# Fitting a nanobody to enterobactin synthase component D

This site on enterobactin synthase component D, from Enterobacterales, poses a mixed chemical problem. Its strands and loops set greasy side chains among hydroxyls, amides and charged groups. A binder has to cover the nonpolar surface without leaving polar groups cut off from both water and a partner.

Target sequence, which may be one domain of the protein: MQNGPDVIQQQQWRPIQEPEESILINISQTTLSPTIRLWHARYETTFFPTQNALIRKALHDAKLGTATKKRQAEFWAGRSLMMLAFCQNIPLGKSASGAPAFPKGRNGALSHSRENVLLLEGPDDLLFGVDIEPPLVPVSLQAVLSKVATEAEQKWLRCLPPEQQVYAATILFSAKETLFKLLNREMDIRPCYATVEAREAPNSGSVVFELTRRSGYGLPAGERFIIMYDRIRENTVTWGIHSPKCTSFSNR

Starting nanobody (VHH): AVQLQASGGGFVQPGGSLRLSCAASGFIGSILQMGWFRQAPGKEREFVSAIILFDGSTYYADSVKGRFTISRDNSKNTVYLQMNSLRAEDTATYYCAANPTIGAVPNSNFAYWGQGTQVTVSS

This is the structural model for those sequences.
Amino acid sequence: MQNGPDVIQQQQWRPIQEPEESILINISQTTLSPTIRLWHARYETTFFPTQNALIRKALHDAKLGTATKKRQAEFWAGRSLMMLAFCQNIPLGKSASGAPAFPKGRNGALSHSRENVLLLEGPDDLLFGVDIEPPLVPVSLQAVLSKVATEAEQKWLRCLPPEQQVYAATILFSAKETLFKLLNREMDIRPCYATVEAREAPNSGSVVFELTRRSGYGLPAGERFIIMYDRIRENTVTWGIHSPKCTSFSNR
Amino acid sequence: AVQLQASGGGFVQPGGSLRLSCAASGFIGSILQMGWFRQAPGKEREFVSAIILFDGSTYYADSVKGRFTISRDNSKNTVYLQMNSLRAEDTATYYCAANPTIGAVPNSNFAYWGQGTQVTVSS
């Protein structure tokens, strides 16, 4: 019988002092290496300062001036966390793809869910993926089983103790989302959930995936990827780091 | 696929030293972390040491801190474990492992594993 994911926290999350007049609250950070950090914060839409000229310009430049207050606050929370993480006084612009433009030499990924924001950031020669998800409700659990999980994943999920099944399914879904975000530039077609498979349940803070078939850009079947997971309050967070085809043994 | 070849084990008296090597080959460009684990007969495999390849950060089990040193040689795609002040309880098969990510250490969820090399410490 395979052990499932433990609900205890896997990383040491350090609280960060909230900046004055910030949308961000309950800011925490964990250091994965000297140059790679993972950040989480909550925000409340009611803390959104509508009179600030910097915010209004950022919303205008992002074409969000007529968006809902909820969408505007979500956007600003992401930019606020990036400004905090990179010690900047102005919001970062957008890349040609529409994603946030990271400072020179840096890269990262953002995810939002239910007034939570998650940022993973590090050196610009690495690729990053993150995802944050609330616990699955019963209808969503059935959708994961039918649309996301492979037959093998369904088997180990059903073999877990019932009290672990919701968390394990949430990790599986979030981890596949993270993996697809991580590798989206290395695939020549949009992957389906069956393109990757975890033969064992998540445990000890990670889940291992294998490619079930050749992907775009020449990644062979059987190539392995590890997605990390943790829990912050009730939410599942997942993240991944990938070194594209340059050697990791090279000095960086 | 990634292949890992561990070597350098042997027989040594207590207080002696050995240097293990782990050469990585194959599809190694995405490997970000390597480590050493050991398993004595009848015991579970346990974490020994790990290194993050791109920045050189190192990690050690409490039982080996101050006696063992992990290092890398990027030109040879090789990670080393220098084992000093060896004790009888260090007797085990030593396995190297590699990951295409940076995971929480110590943990046993490494994607690739070598065959191992025997270290025996006895008078």

Residues are numbered sequentially along each chain, not by an antibody scheme. All structures and binding outcomes here are predictions, with no experimental measurements behind them. Each trial is made from and compared with the current lead, the best design up to that point.

## Trial 1

What does Asp55Gly do in the binder's CDR2?

Result: Computed binding goes down, and the start remains the current lead. Asp55 only grazes target Ser33, Pro34 and Thr35. Glycine removes the side chain and may loosen the loop, but the variant has no reliable pose to confirm this.

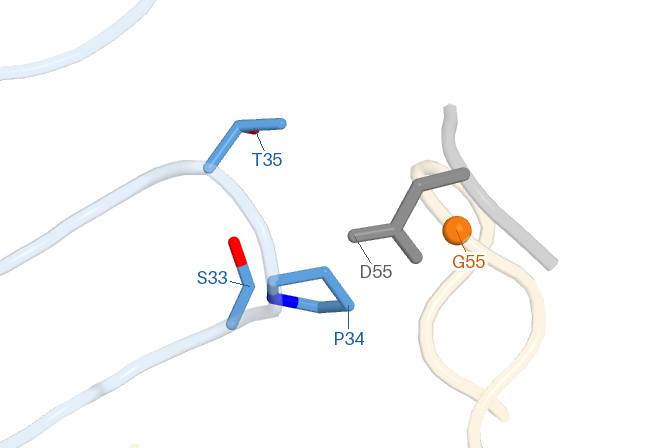
Asp55Gly beside target Ser33, Pro34 and Thr35, with the old side chain gray, the new one orange and target residues blue. Throughout, dashed lines are the polar contacts of just the one model drawn; the text goes by what most predictions agree on, which may be fewer bonds.

## Trial 2

How does Ser57Tyr, also in CDR2, fare?

Result: It underperforms in silico and is dropped. The small Ser57 rests against target Pro34. A tyrosine ring may be too bulky there, though the variant cannot be placed with confidence.

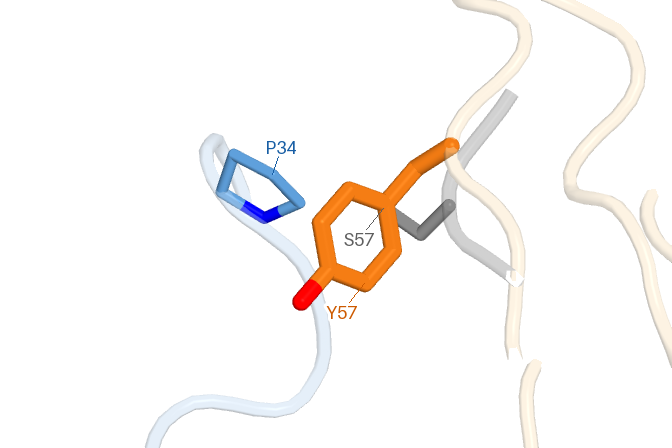
Ser57Tyr beside target Pro34.

## Trial 3

What comes of Leu32Phe + Ala111Ser, in CDR1 and CDR3?

Result: The pair lowers computed binding, and neither change is kept. Binder Leu32 lies against target Ile241 and Ser243, while Ala111 meets target Arg224 and Ile226 and hydrogen-bonds to that arginine through its backbone. Added bulk at 32 or added polarity at 111 could be responsible, but the changes come together and the new pose is uncertain.

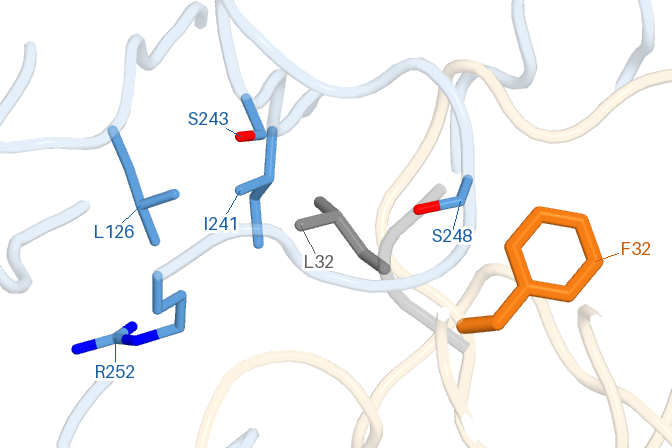
Binder Leu32Phe among target Leu126, Ile241, Ser243, Ser248 and Arg252.

## Trial 4

What happens when Asp55Glu lengthens the CDR2 acid by one carbon?

Result: Computed binding goes up, and this variant becomes the current lead. Where aspartate only brushes the target, Glu55 forms hydrogen bonds to target Ser33 and Thr35. The extra methylene probably brings the carboxylate within reach of these hydroxyl-bearing residues.

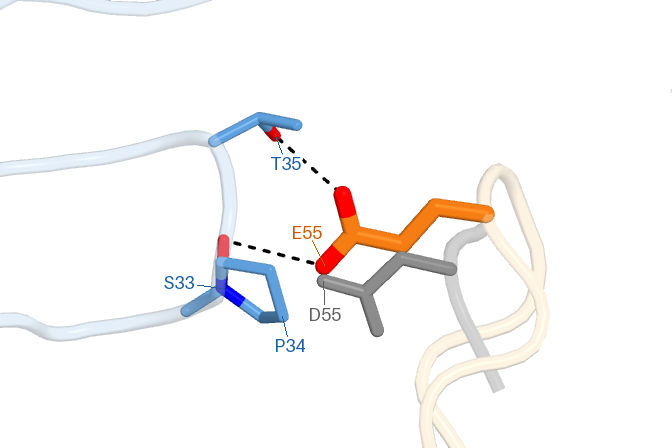
Asp55Glu beside target Ser33, Pro34 and Thr35.

## Trial 5

Does Ile102Val, in CDR3, make a difference?

Result: Computed binding is about level, so the current lead keeps Ile102. Isoleucine lightly touches target Leu32, Ser33, Ile36, Met228 and Ile241. Valine no longer reaches Ile36 or Met228, and such faint contacts seem to count for little in this design.

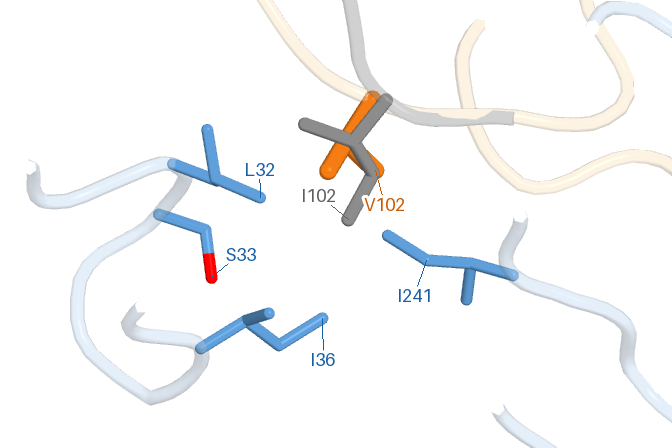
Ile102Val near target Leu32, Ser33, Ile36 and Ile241.

## Trial 6

How does the CDR3 pair Ala104Gly + Ala111Leu compare?

Result: It outperforms the current lead in silico, and both changes are carried forward with Glu55. Ala104 skims target Gln11 and Met228, and Gly104 skims target Gln11 and Leu32. Leu111 reaches target Val208 and stays against Arg224, though without alanine's backbone hydrogen bond or its Ile226 contact.

The pose also shifts. Binder Thr101 gains contact with target Met228 and a hydrogen bond to the Ile241 backbone, binder Ile102 settles against target Leu32, and binder Ile28 leaves target Phe249. Leucine against valine is a plausible hydrophobic gain, but neither change can be credited alone.

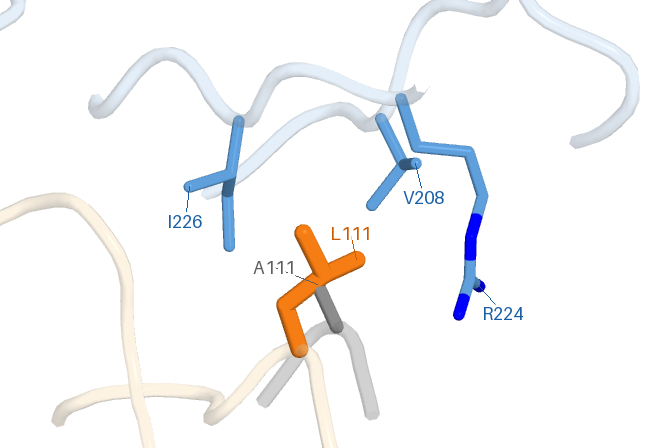
Ala111Leu with target Val208, Arg224 and Ile226.

## Trial 7

What follows when Glu55Gln swaps the CDR2 acid for an amide?

Result: Computed binding falls sharply, and Glu55 stays. Glutamate hydrogen-bonds to target Ser33 and Thr35, whereas the glutamine variant has no dependable pose. The side chains are similar in length, which suggests that the charged carboxylate matters as well as reach.

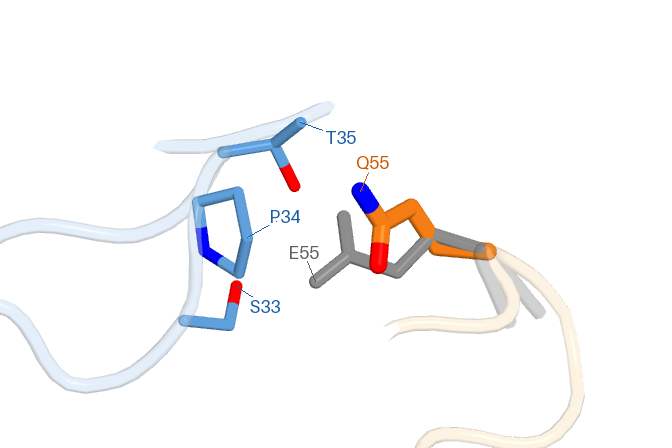
Glu55Gln laid onto the earlier design's pose, beside target Ser33, Pro34 and Thr35.

## Trial 8

How does Glu55Tyr, an aromatic at the same position, perform?

Result: It underperforms by a wide margin in silico and is set aside. No trustworthy pose emerges. A bulky, neutral phenol is probably a poor substitute for the carboxylate that bonds to target Ser33 and Thr35.

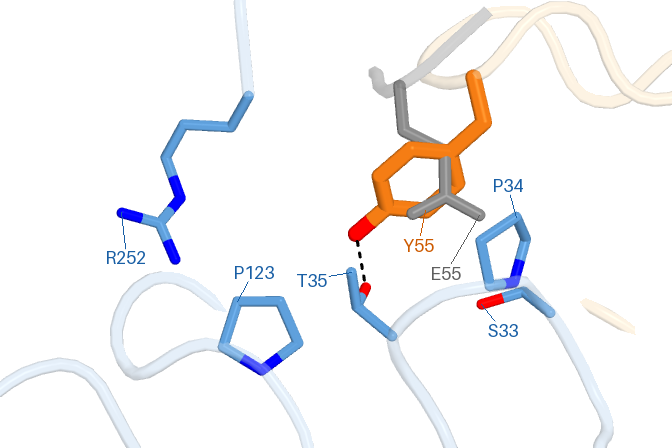
Glu55Tyr with target Ser33, Pro34, Thr35, Pro123 and Arg252.

## Trial 9

What does Glu55Tyr + Thr101Asp do across CDR2 and CDR3?

Result: Computed binding drops steeply, leaving the current lead in place. Before the changes, Glu55 bonds to target Ser33 and Thr35, while Thr101 touches target Ile226 and Met228 and bonds to the Ile241 backbone. The new contacts cannot be read reliably. A charge may be unwelcome among those nonpolar residues, but Glu55Tyr alone already causes a large loss, so the effect of Thr101Asp is unknown.

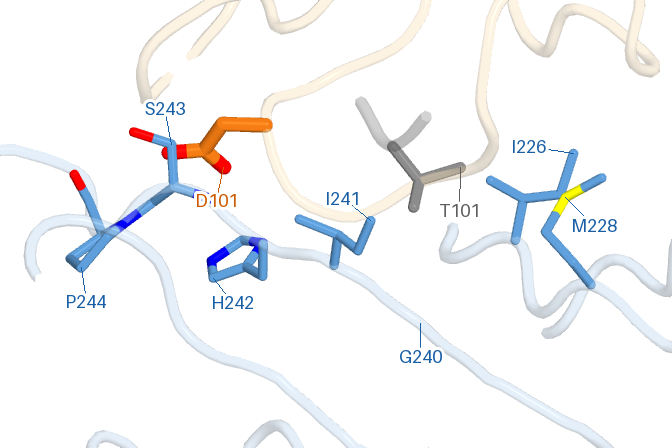
Thr101Asp laid onto the earlier design's pose, near target Ile226, Met228 and Ile241.

## Trial 10

What is the effect of Phe110Trp in CDR3?

Result: Computed binding rises, and Trp110 joins the current lead. Neither ring holds a steady contact with the target. Elsewhere, binder Ile28 regains target Phe249 and binder Ile102 meets target Ile241. Binder Thr101 loses its Met228 contact and Ile241 hydrogen bond, and binder Asn109 loses a bond to the target Ser204 backbone. The larger ring may act indirectly by reshaping CDR3, but these mixed changes do not settle the cause.

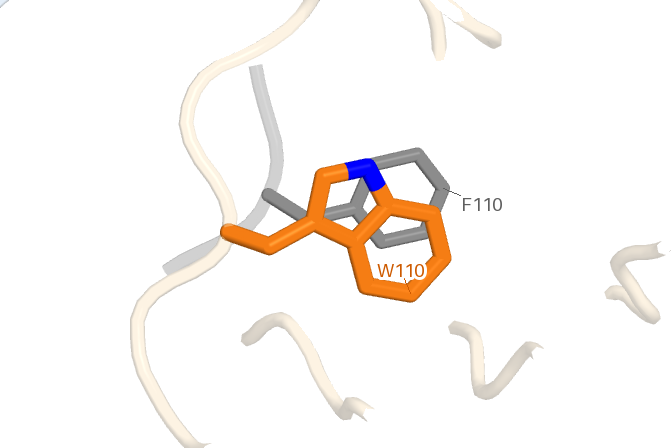
Phe110Trp, with no target residue close enough to be drawn.

## Trial 11

How does Tyr112Thr, at the end of CDR3, fare?

Result: The variant underperforms in silico, so Tyr112 is retained. Tyrosine grazes target Glu223 and Arg224, and threonine only Arg224. Binder Asn109 loses its bond to the target Asn203 backbone, yet binder Phe27 gains contact with target Leu219 and Glu223, and Glu55 gains a bond to the target Thr35 backbone. The contacts do not clearly explain the decline.

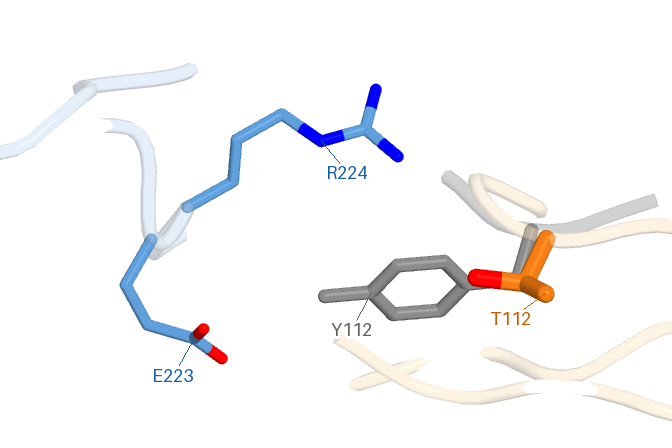
Tyr112Thr beside target Glu223 and Arg224.

## Trial 12

What comes of Gly29Ser + Glu55Asp, in CDR1 and CDR2?

Result: Computed binding goes down, and the pair is discarded. The Gly29 backbone hydrogen-bonds to target Ser243 and the Cys246 backbone, whereas Ser29 simply rests against target Lys245 and Cys246. Asp55 gives up glutamate's bonds to target Ser33 and Thr35 for glancing contact. That agrees with trial 4, but the serine's share is not isolated.

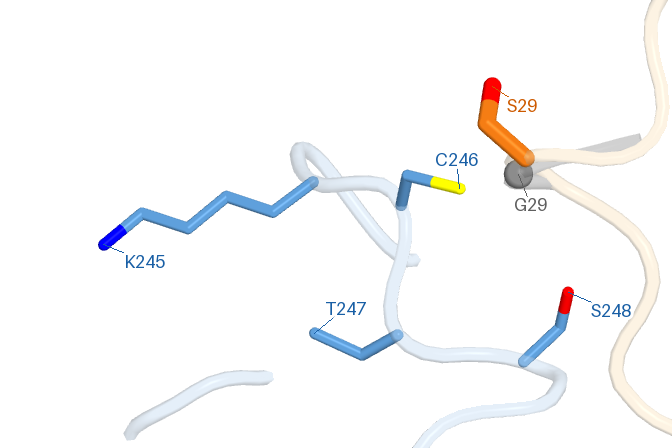
Gly29Ser beside target Lys245, Cys246, Thr247 and Ser248.

## Trial 13

What happens when Thr101Ser removes a methyl group from CDR3?

Result: This lowers computed binding, and Thr101 stays. Both residues contact target Ile226, and binder Phe27 even gains contact with target Pro220. The methyl may improve the fit or steady the loop, but the contacts themselves reveal no cause.

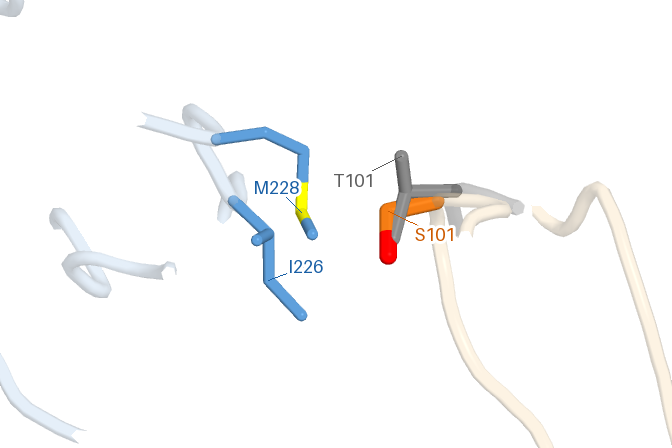
Thr101Ser with target Ile226 and Met228.

## Trial 14

Does Asn109Gln, a longer amide in CDR3, alter anything?

Result: The two designs are roughly even in silico, and Asn109 is kept. Both amides hydrogen-bond to target Ser206, but glutamine lacks the bond to the target Asn203 backbone. That bond therefore appears dispensable here.

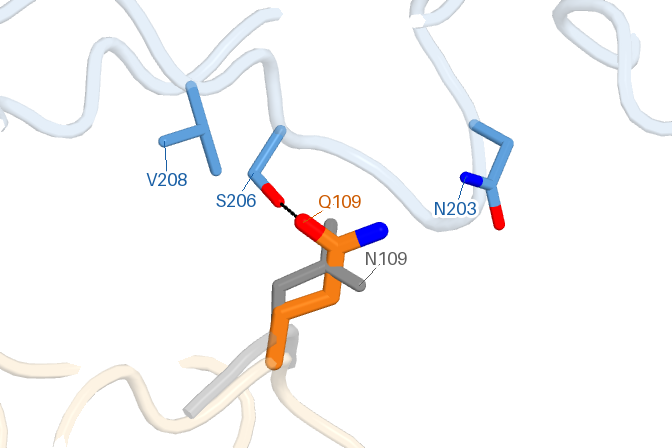
Asn109Gln near target Asn203, Ser206 and Val208.

## Trial 15

How does Phe54Asn, in CDR2, compare?

Result: Computed binding goes down a long way, and Phe54 remains. Its ring lies against target Ile36, Leu126, Ser250 and Arg252, while asparagine only brushes target Asp125 and Leu126. The pose shifts, and binder Ile28, Leu32 and Ile102 part from target Phe249, Ile241 and Leu32 respectively, although Thr101 gains a bond to the target Ile241 backbone. The ring probably provides a hydrophobic anchor that a small amide cannot.

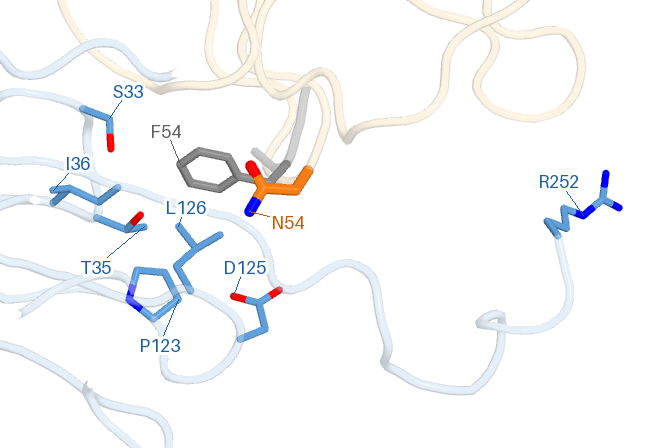
Phe54Asn among target residues including Ile36, Asp125, Leu126 and Arg252.

## Trial 16

What does Leu111Phe do in CDR3?

Result: It underperforms in silico and is not carried forward. In the current lead, Leu111 contacts target Val208, Arg224 and Ile226, with a backbone hydrogen bond to Arg224. Phenylalanine keeps all of these and adds target Phe225, while binder Asn109 loses its bond to the target Asn203 backbone. That loss is tolerated in trial 14, so the contacts leave the outcome unexplained; the rigid ring may simply fit less well.

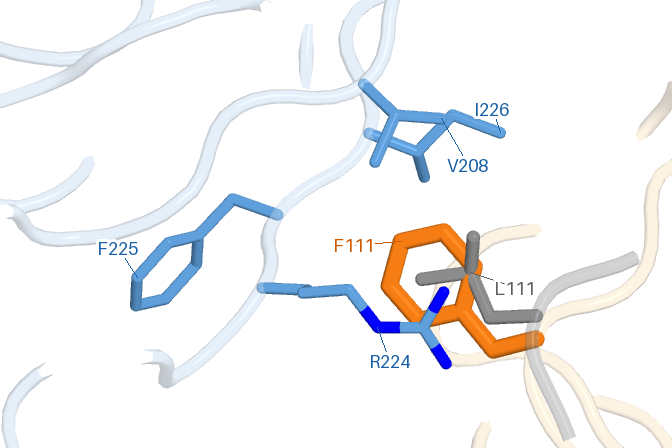
Leu111Phe with target Val208, Arg224, Phe225 and Ile226.

## Trial 17

What is the effect of Leu53Tyr in CDR2?

Result: A large fall in computed binding leaves the current lead unchanged. Leu53 sits against target Phe249, whereas tyrosine finds no lasting partner. The pose moves, and binder Met34, Ile102 and Leu111 lose target Phe249, Leu32 and Ile226 respectively, while Thr101 gains a bond to the target Ile241 backbone. The larger, more polar side chain probably disturbs the cluster around Phe249.

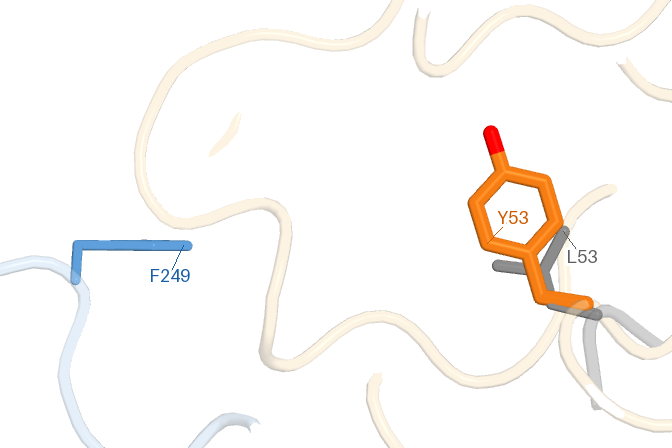
Leu53Tyr beside target Phe249.

## Which design ranks highest?

The design from trial 10, carrying Asp55Glu + Ala104Gly + Phe110Trp + Ala111Leu, is the best overall. It far outperforms the start in silico, and its interface is predicted with moderate confidence.

Final sequence: AVQLQASGGGFVQPGGSLRLSCAASGFIGSILQMGWFRQAPGKEREFVSAIILFEGSTYYADSVKGRFTISRDNSKNTVYLQMNSLRAEDTATYYCAANPTIGGVPNSNWLYWGQGTQVTVSS

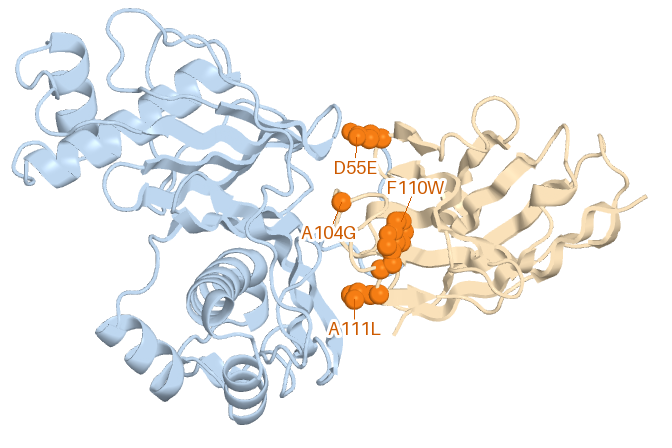
The whole final complex, with the target pale blue, the binder pale orange and side chains that differ from the start as orange spheres.

## What does this target want from a binder?

The predictions favor nonpolar anchors in CDR2. Binder Phe54 supplies an aromatic ring against target Ile36 and Leu126. The aliphatic Leu53 helps surround target Phe249, together with binder Ala24, Ile28, Met34, Asn74 and Asn77, which are not varied here. Beside these anchors, position 55 does best with glutamate, which appears to combine the reach and charge for hydrogen bonds to target Ser33 and Thr35.

In CDR3, the predictions favor threonine at 101 against target Ile226, and leucine at 111, introduced together with Gly104, against target Val208, Arg224 and Ile226. Binder Trp110 and Tyr112 are preferred despite little direct contact. Valine at 102 and glutamine at 109 are tolerated in the designs where they are tried.

On the same computed evidence, the main things to avoid in the binder are a neutral replacement for Glu55, a small polar residue at 54 and tyrosine at 53. Tyrosine at 57 and phenylalanine at 111 also do worse, the latter even though it touches more of the target.